# Mutating a minibinder against Aquifex aeolicus aq_1241

The target was the uncharacterized Aquifex aeolicus protein aq_1241, or possibly one domain of it: MKWIFLLLSLLIYSCQELPKKYQTPEGKKILEKYKKQYVKGVVILDDKLKEKIPKGERYLIIAVMKEGSSRPVAVLRVKNPDFPYRFKITGKHKIVPEDFIEGKLMLTARISKEPTAGFKRGDLYGFAQAQAGDEDVKILINQVFEEKEK

The starting design was a 94-residue helical minibinder: SEEDFENFDPDSPEALAKRKEIKEQMLEQVRNNPEAREQVRAMLEDEELELADLIDSREQAAAQPGGDAYILAYAMNDFYNSEEYKELEEEIRQ

Co-folded model of the target and the binder:
């Protein structure tokens, strides 16, 4: 119940004009720093894996990790994607509110029957390294997640 | 906190239910509240306003105790990634 009022504060109480704290030189510098929190690119599916895409409803999950961390700072989820898939990940996609999309990044892309965290058997996936602010990242989905070989 | 993030399960039945409820309320506001629709329209035309709103809303979410902060962050992520929001955004641009 109380978090419903918090939700309303997040949407309704936002000002339609720039708040005064962002109109100062210091505020402008903060806005410029946040403007650089993004990465753009394309997810490409390896031709060898096209027949392994799950039938029916499926998801593309793109996760952004900072160098040295296995925990994502941001996640983009797409229902029933077409490939190649062009993406832009920004601060809107952060799942750790206090952290930043900054510095060296590791991006993962996976195709799954489920939009949830954690890899599932049969998920198709790939990795790419990037810098925050990169616009031409290519993520090749070329692997199948398997717990053991048959 | 980082410890709370490590122990947080965003895909538990409880978390998924809360995330869905928040996402649906955000969508309902943009669909049906003229002030919310004007806010979205203004942010689409003004990058600085959009960034300011993003910073402030994320700070408010981060100020919440423990798992509530992460539920809000995931729900906001769900909202911005949703097909429903993308459709509303496009309508508002026109």
């Amino acid at each position: 119940m109380k978090w419903i009022f918090l939700l309303l504060s997040l949407l309704i109480y936002s000002c339609q004009e720039l708040p005064k704290k962002y109109q100062t030189p210091e505020g402008k510098k903060i806005l410029e720093k946040y403007k650089k929190q993004y990465v753009k690119g394309v997810v490409i599916l390896d031709d060898k894996l096209k027949e392994k895409i799950p039938k029916g409803e499926r998801y593309l999950i793109i996760a952004v990790m900072k160098e040295g961390s296995s925990r994502p700072v941001a996640v983009l989820r797409v229902k029933n994607p077409d490939f190649p898939y062009r993406f832009k990940i920004t601060g809107k996609h952060k799942i750790v509110p206090e952290d930043f999309i900054e510095g060296k990044l590791m991006l993962t892309a996976r195709i799954s029957k489920e939009p949830t965290a954690g890899f599932k058997r049969g998920d198709l996936y790939g990795f790419a390294q990037a810098q925050a602010g990169d616009e031409d990242v290519k993520i090749l989905i070329n692997q199948v997640f398997e717990e053991k070989e048959k | 906190s980082e410890e709370d993030f490590e122990n947080f399960d965003p895909d538990s039945p409880e978390a998924l239910a809360k995330r869905k409820e928040i996402k649906e309320q955000m969508l309902e506001q943009v669909r049906n509240n003229p002030e919310a629709r004007e806010q979205v329209r203004a942010m689409l035309e003004d990058e600085e306003l959009e960034l300011a709103d993003l910073i402030d809303s994320r700070e408010q979410a981060a100020a919440q105790p423990g798992g509530d902060a992460y539920i809000l962050a995931y729900a906001m992520n769900d909202f911005y990634n949703s097909e429903e929001y993308k459709e509303l955004e496009e309508e508002i641009r026109q």

The site began with the target's hydrophobic N-terminal helix, from W3 to L11, and continued over a helical region bearing K21, Y22, L31 and Y34. It also took in the strand around V75 and R77 and the lysine-rich loop running through K92, I95 and P97. The binder met these surfaces mainly with helices 4 and 5.

All the structures described here, and every gain, loss or lack of change in binding, were computational estimates rather than measurements. Each variant was built on the best design so far, the incumbent, and compared with it.

## 1. Y74T

Y74T rendered the binder far less potent in the prediction, and the starting design stayed. Y74, on helix 5, had rested against target I95, whereas the threonine variant could not be placed on the target with confidence. Threonine is short and β-branched, so it plausibly gave up that hydrophobic contact and suited the helix less well.

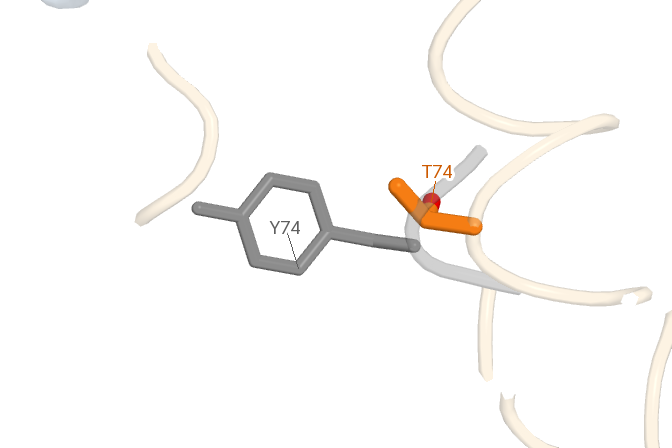
Y74T with the old binder laid onto the new pose, the old side chain gray and the new one orange; target residues, blue in other close-ups, are too distant to be drawn. Dashes in these pictures mark polar contacts in a single prediction; a bond that most other predictions lack is treated as absent in the text.

## 2. R58W

Once the binder took on R58W, its predicted engagement with the target was enhanced, and this variant became the incumbent. On helix 4, the arginine had hydrogen-bonded to the backbone of target K92 and K94. Tryptophan bonded to the backbone of G91 instead and lay against K94 and P97. Its ring probably suited this loop because it offered a broad packing surface and a hydrogen-bond donor without bringing positive charge near the lysines.

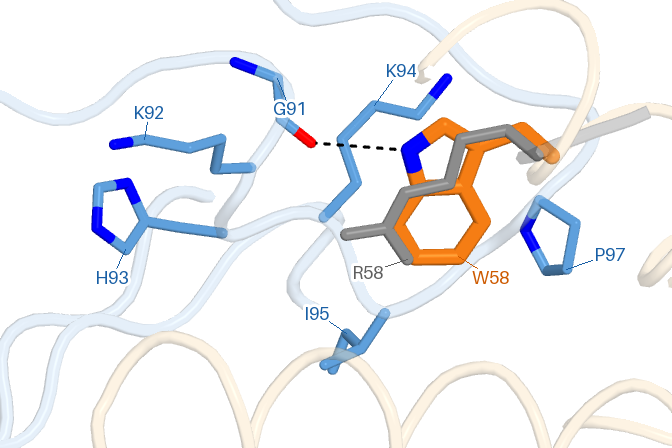
R58W beside target G91, K92, H93, K94, I95 and P97.

## 3. A52E, I55A and N77F

As far as computed binding went, A52E, I55A and N77F together were severely detrimental and were discarded. On helix 4, A52 had touched target Y22, and I55 both Y22 and Y34. On helix 5, N77 had hydrogen-bonded to target R77 and the backbone of V75 and H93, while leaning on I95.

No reliable complex emerged for the variant. Putting charge in a packed position, trimming a hydrophobic side chain and removing a hydrogen-bonding amide could each have done harm, and their effects could not be separated.

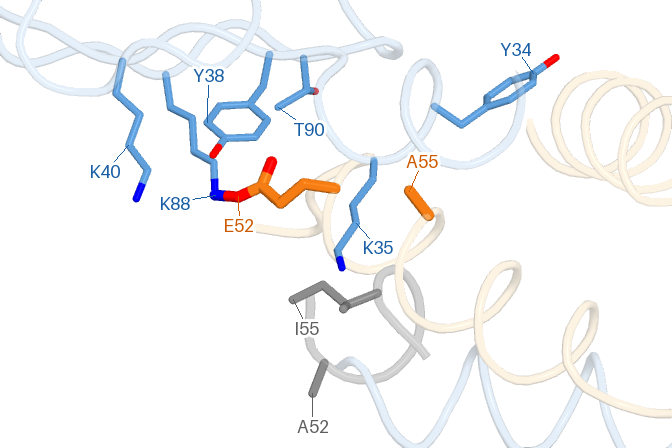
A52E and I55A, with the old binder laid onto the new pose, near target Y34, K35, Y38, K40, K88 and T90.

## 4. E83Y

With E83Y, predicted affinity was retained at about the incumbent's level, and the mutation was not adopted. E83, on helix 6, had only grazed target K79. Tyrosine packed against that lysine and hydrogen-bonded to its backbone, while elsewhere binder E48 lost its salt bridge to target K28. The gains and losses may have cancelled, or this peripheral position may have mattered little.

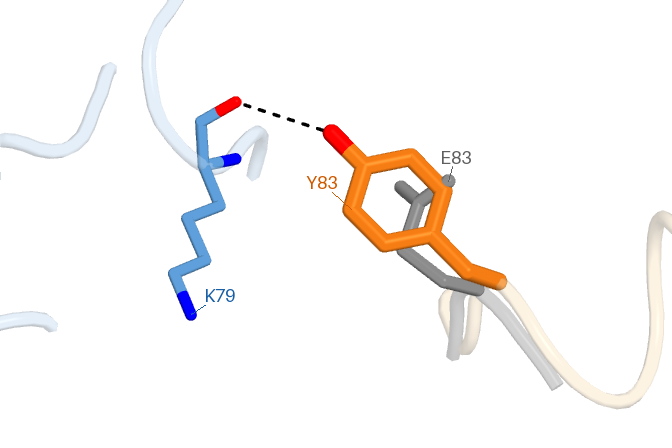
E83Y next to target K79.

## 5. N33V, D56I and N77L

For the variant carrying N33V, D56I and N77L, modelled affinity fell steeply, and the incumbent stood. Binder N33, in a loop, had made only marginal contact with target L11. D56, on helix 4, was much more involved, forming a salt bridge with target K21 and hydrogen bonds with Y13 and Y22. Binder N77 had linked the target's strand and loop.

The variant's binding mode was too uncertain to interpret. Aliphatic side chains cannot make the polar bonds of D56 or N77, which offered a likely explanation without singling out either mutation.

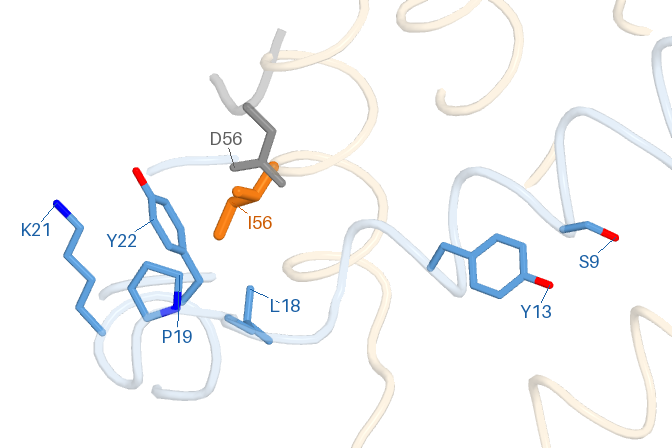
D56I among target S9, Y13, L18, P19, K21 and Y22.

## 6. Y70L

Y70L left the binder much less potent by computation and was dropped. The tyrosine, on helix 5, had lain against target P97 and hydrogen-bonded to E98. With leucine there was no trustworthy arrangement of the two chains. Hydrophobicity alone was apparently insufficient here, perhaps because leucine offers neither a flat ring to the proline nor a hydroxyl to the glutamate.

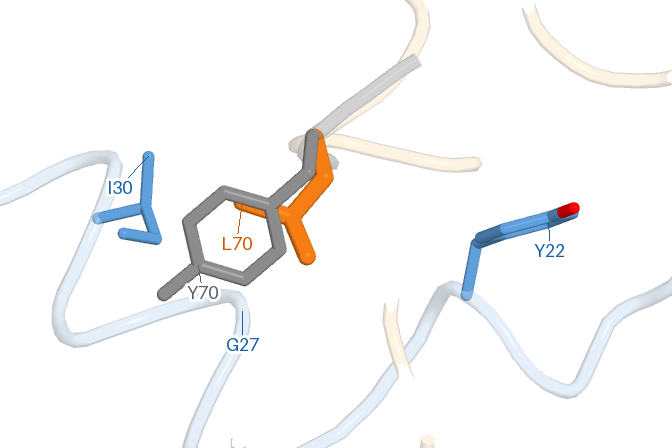
Y70L, with the old binder laid onto the new pose, and target Y22, G27 and I30.

## 7. N33R, D53F and A62M

When the binder took on N33R, D53F and A62M, its expected engagement was slightly enhanced, and all three were carried forward alongside R58W. In the loop, R33 reached target I12, where asparagine had only skimmed L11. On helix 4, D53 had contacted target Y13, whereas F53 settled against L10 and L11. Farther along that helix, M62 extended alanine's faint contact with target P97 into packing against P97 and E98.

Each larger side chain covered more of the target, and phenylalanine seemed a natural partner for the leucines. The small gain, however, belonged to the set as a whole.

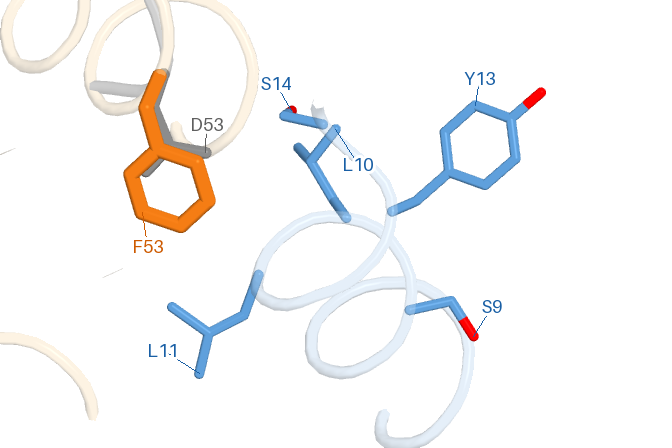
D53F with target S9, L10, L11, Y13 and S14.

## 8. D56N

For predicted binding, D56N was detrimental, so the aspartate was kept. In the incumbent, this helix 4 residue formed a salt bridge with target K21, hydrogen-bonded to Y22 and packed against L10 and Y22. Asparagine exchanged these for a hydrogen bond to S9, and binder E59 also lost its salt bridge to K21. Since the two side chains are nearly the same size, the negative charge was probably what counted.

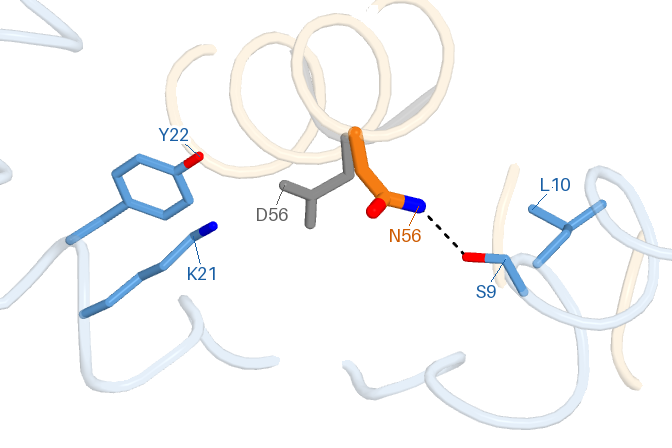
D56N with target S9, L10, K21 and Y22.

## 9. D56Q

With D56Q, computed affinity was diminished relative to the incumbent, which remained in place. Glutamine merely brushed target L10, P19 and Y22, reproducing neither the salt bridge to K21 nor the hydrogen bond to Y22. Binder N81 also lost its backbone hydrogen bonds to the target strand. Neutral amides of two lengths had now fallen short, strengthening the case for a carboxylate here.

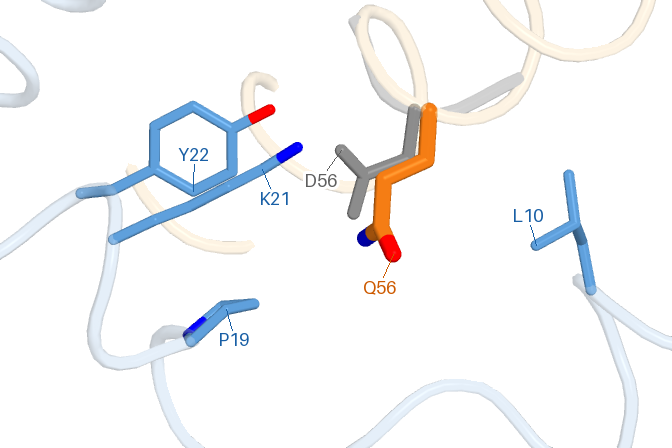
D56Q with target L10, P19, K21 and Y22.

## 10. F53I, D68T and Y70N

For the F53I, D68T and Y70N variant, predicted affinity fell, and none of the three was kept. Binder residue 53 shifted from target L10 and L11 to Y13. On helix 5, T68 preserved the aspartate's contact with target W3 and added packing and a hydrogen bond to K2. N70 lost the tyrosine's hold on target P97 and E98 and scarcely reached R71. Given the Y70L result, losing that tyrosine was a reasonable suspect, although this variant did not isolate it.

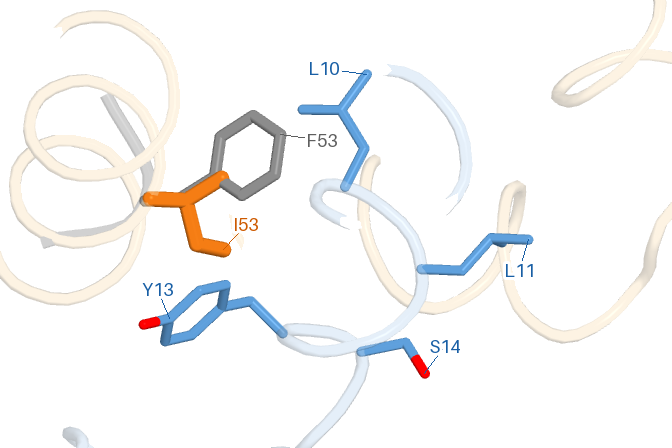
F53I beside target L10, L11, Y13 and S14.

## 11. N81L

N81L made the binder less potent in the model and was rejected. From helix 5, the asparagine had hydrogen-bonded to the backbone of target V75 and R77 while packing against L76 and R77. Leucine maintained the packing but could not supply the bonds. The exposed backbone of this strand seemed to need a polar partner.

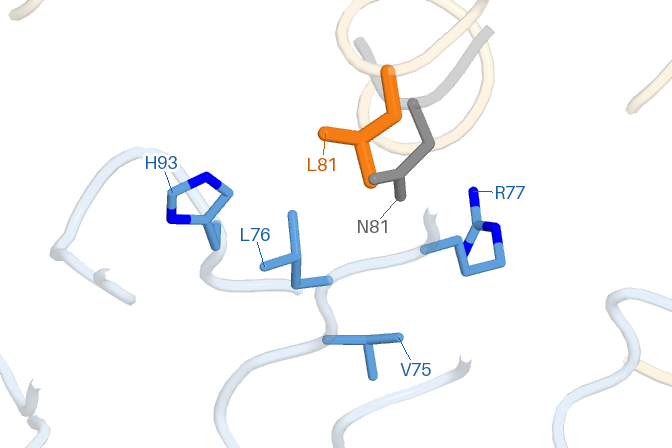
N81L with target V75, L76, R77 and H93.

## 12. D68L

When the binder took on D68L, its predicted engagement was essentially preserved, and the incumbent stayed. Both aspartate and leucine at this helix 5 position lay against target W3. Leucine might look the better neighbour for a tryptophan, but it reached no additional target residue, and the extra hydrophobicity brought no evident benefit.

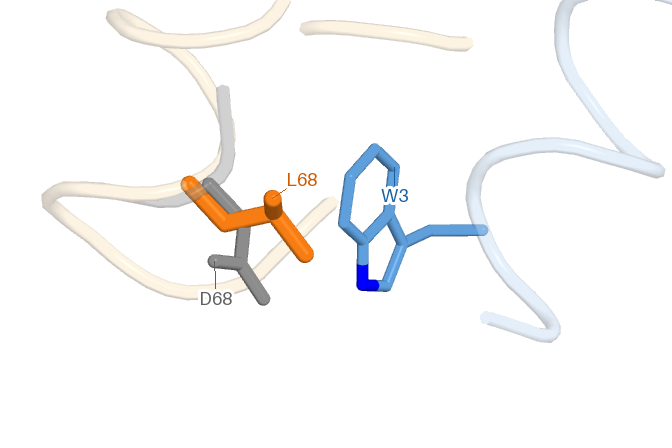
D68L next to target W3.

## 13. E21K

As far as modelled binding went, E21K was neutral, and it was not carried forward. E21, on helix 2, had hardly touched target M1. Lysine made contact with target W3, while neighbouring binder I22 lost its own contact with that ring. Tolerance of a full charge reversal suggested that this edge of the interface had little electrostatic preference.

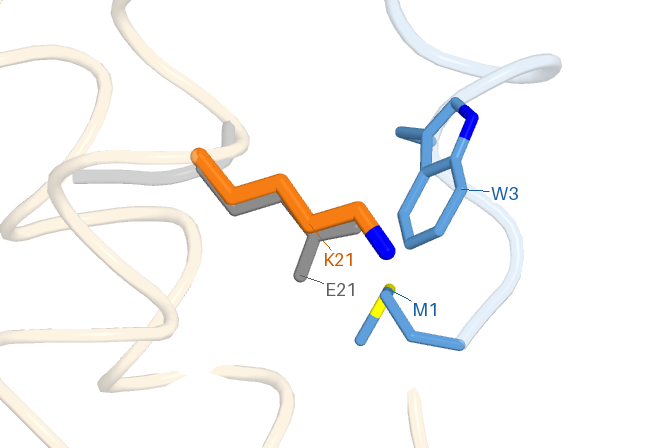
E21K with target M1 and W3.

## 14. M62H

With M62H, predicted affinity improved, giving a new incumbent. Histidine on helix 4 packed against target P97 and E98, just as methionine had. Farther away, binder E48 and L49 gained contacts with target L18, and binder L51 with target L31. A compact polar ring may have fitted the proline and glutamate better than a flexible thioether, but the unchanged local partners did not themselves explain the gain.

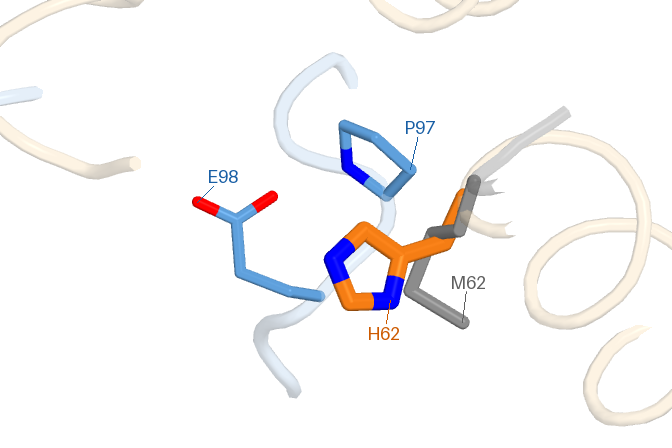
M62H beside target P97 and E98.

## 15. A73S

For the A73S variant, computed affinity dropped below the incumbent's, and alanine was retained. Its methyl group, on helix 5, had nestled against target I95 and P97. Serine made only glancing contact with K94 and I95, and binder E50 lost its salt bridge to target K92. A hydroxyl was probably costly in this snug, nonpolar spot, where it found no hydrogen bond to the target.

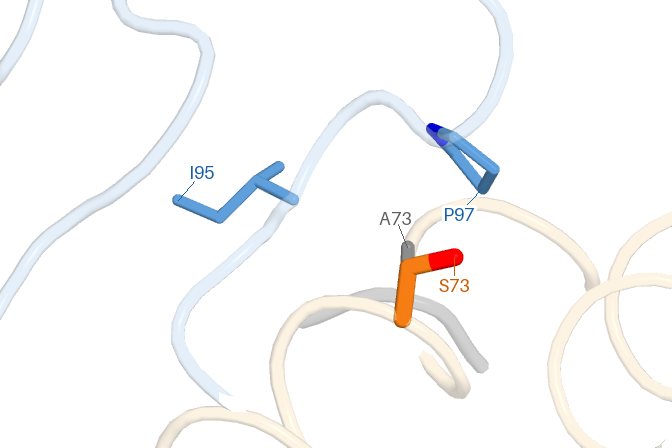
A73S with target I95 and P97.

## 16. D68Y

D68Y was predicted to render the binder far less potent and was not kept. The tyrosine on helix 5 maintained contact with target W3 and added L6. Elsewhere, binder E48 and L49 came away from target L18, and the salt bridge from binder E50 to target K92 disappeared. The local contacts did not account for so large a loss. Since leucine had been tolerated, the bulkier ring may have shifted how the binder sat against the N-terminal helix.

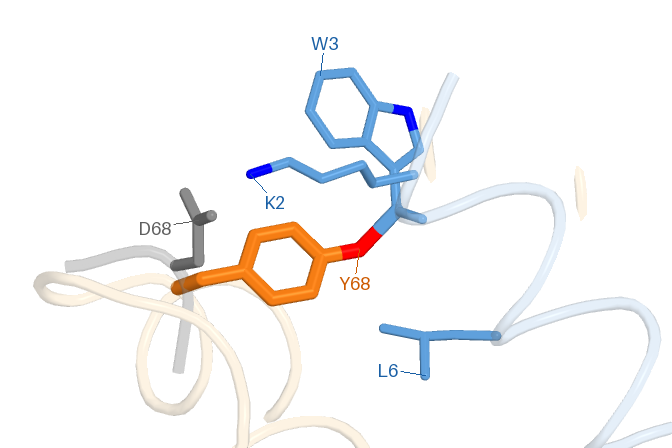
D68Y with target K2, W3 and L6.

## The final design

The best design overall came from variant 14: SEEDFENFDPDSPEALAKRKEIKEQMLEQVRNRPEAREQVRAMLEDEELELAFLIDSWEQAHAQPGGDAYILAYAMNDFYNSEEYKELEEEIRQ

It differed from the start by N33R, D53F, R58W and A62H, the last reached by way of methionine. Its predicted binding was far better than that of the starting design, and its interface was modelled with confidence.

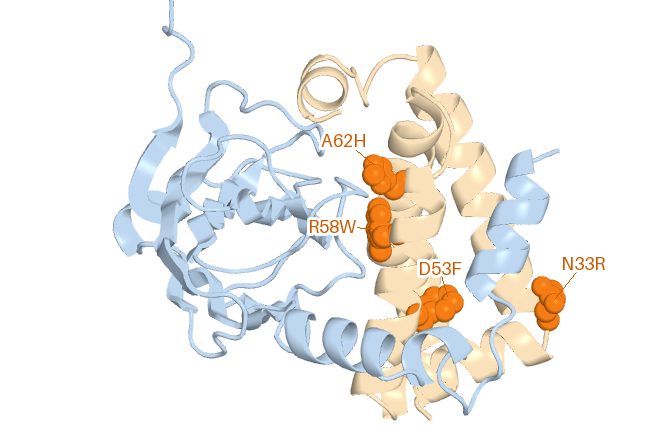
The whole final complex, with the target pale blue, the binder pale orange and the side chains that differ from the start as orange spheres.

## What this target wants from a binder

The predictions favored rings and close packing around the target loop from G91 to E98. Binder W58 and H62 each gave a gain as a single mutation. Y70 against target P97 and Y74 against I95 were both very costly to replace with the smaller residues tested alone, and position 73 preferred nonpolar alanine to serine.

They also favored specific polar partners: aspartate at binder position 56 for target K21, and asparagine at 81 for the strand backbone. Binder N77, A52 and I55 looked worth preserving, and R33 and F53 were compatible with a slight gain, but all were tested only in combinations.

The changes to avoid were neutralizing D56, trading backbone-binding amides for hydrophobic side chains, removing the rings of Y70 or Y74, and placing a bulky aromatic residue at 68. Tyrosine at 83, lysine at 21 and leucine at 68 made little difference. Predicted affinity depended chiefly on helices 4 and 5 presenting rings to the target's loop, an amide to its strand and a carboxylate to K21.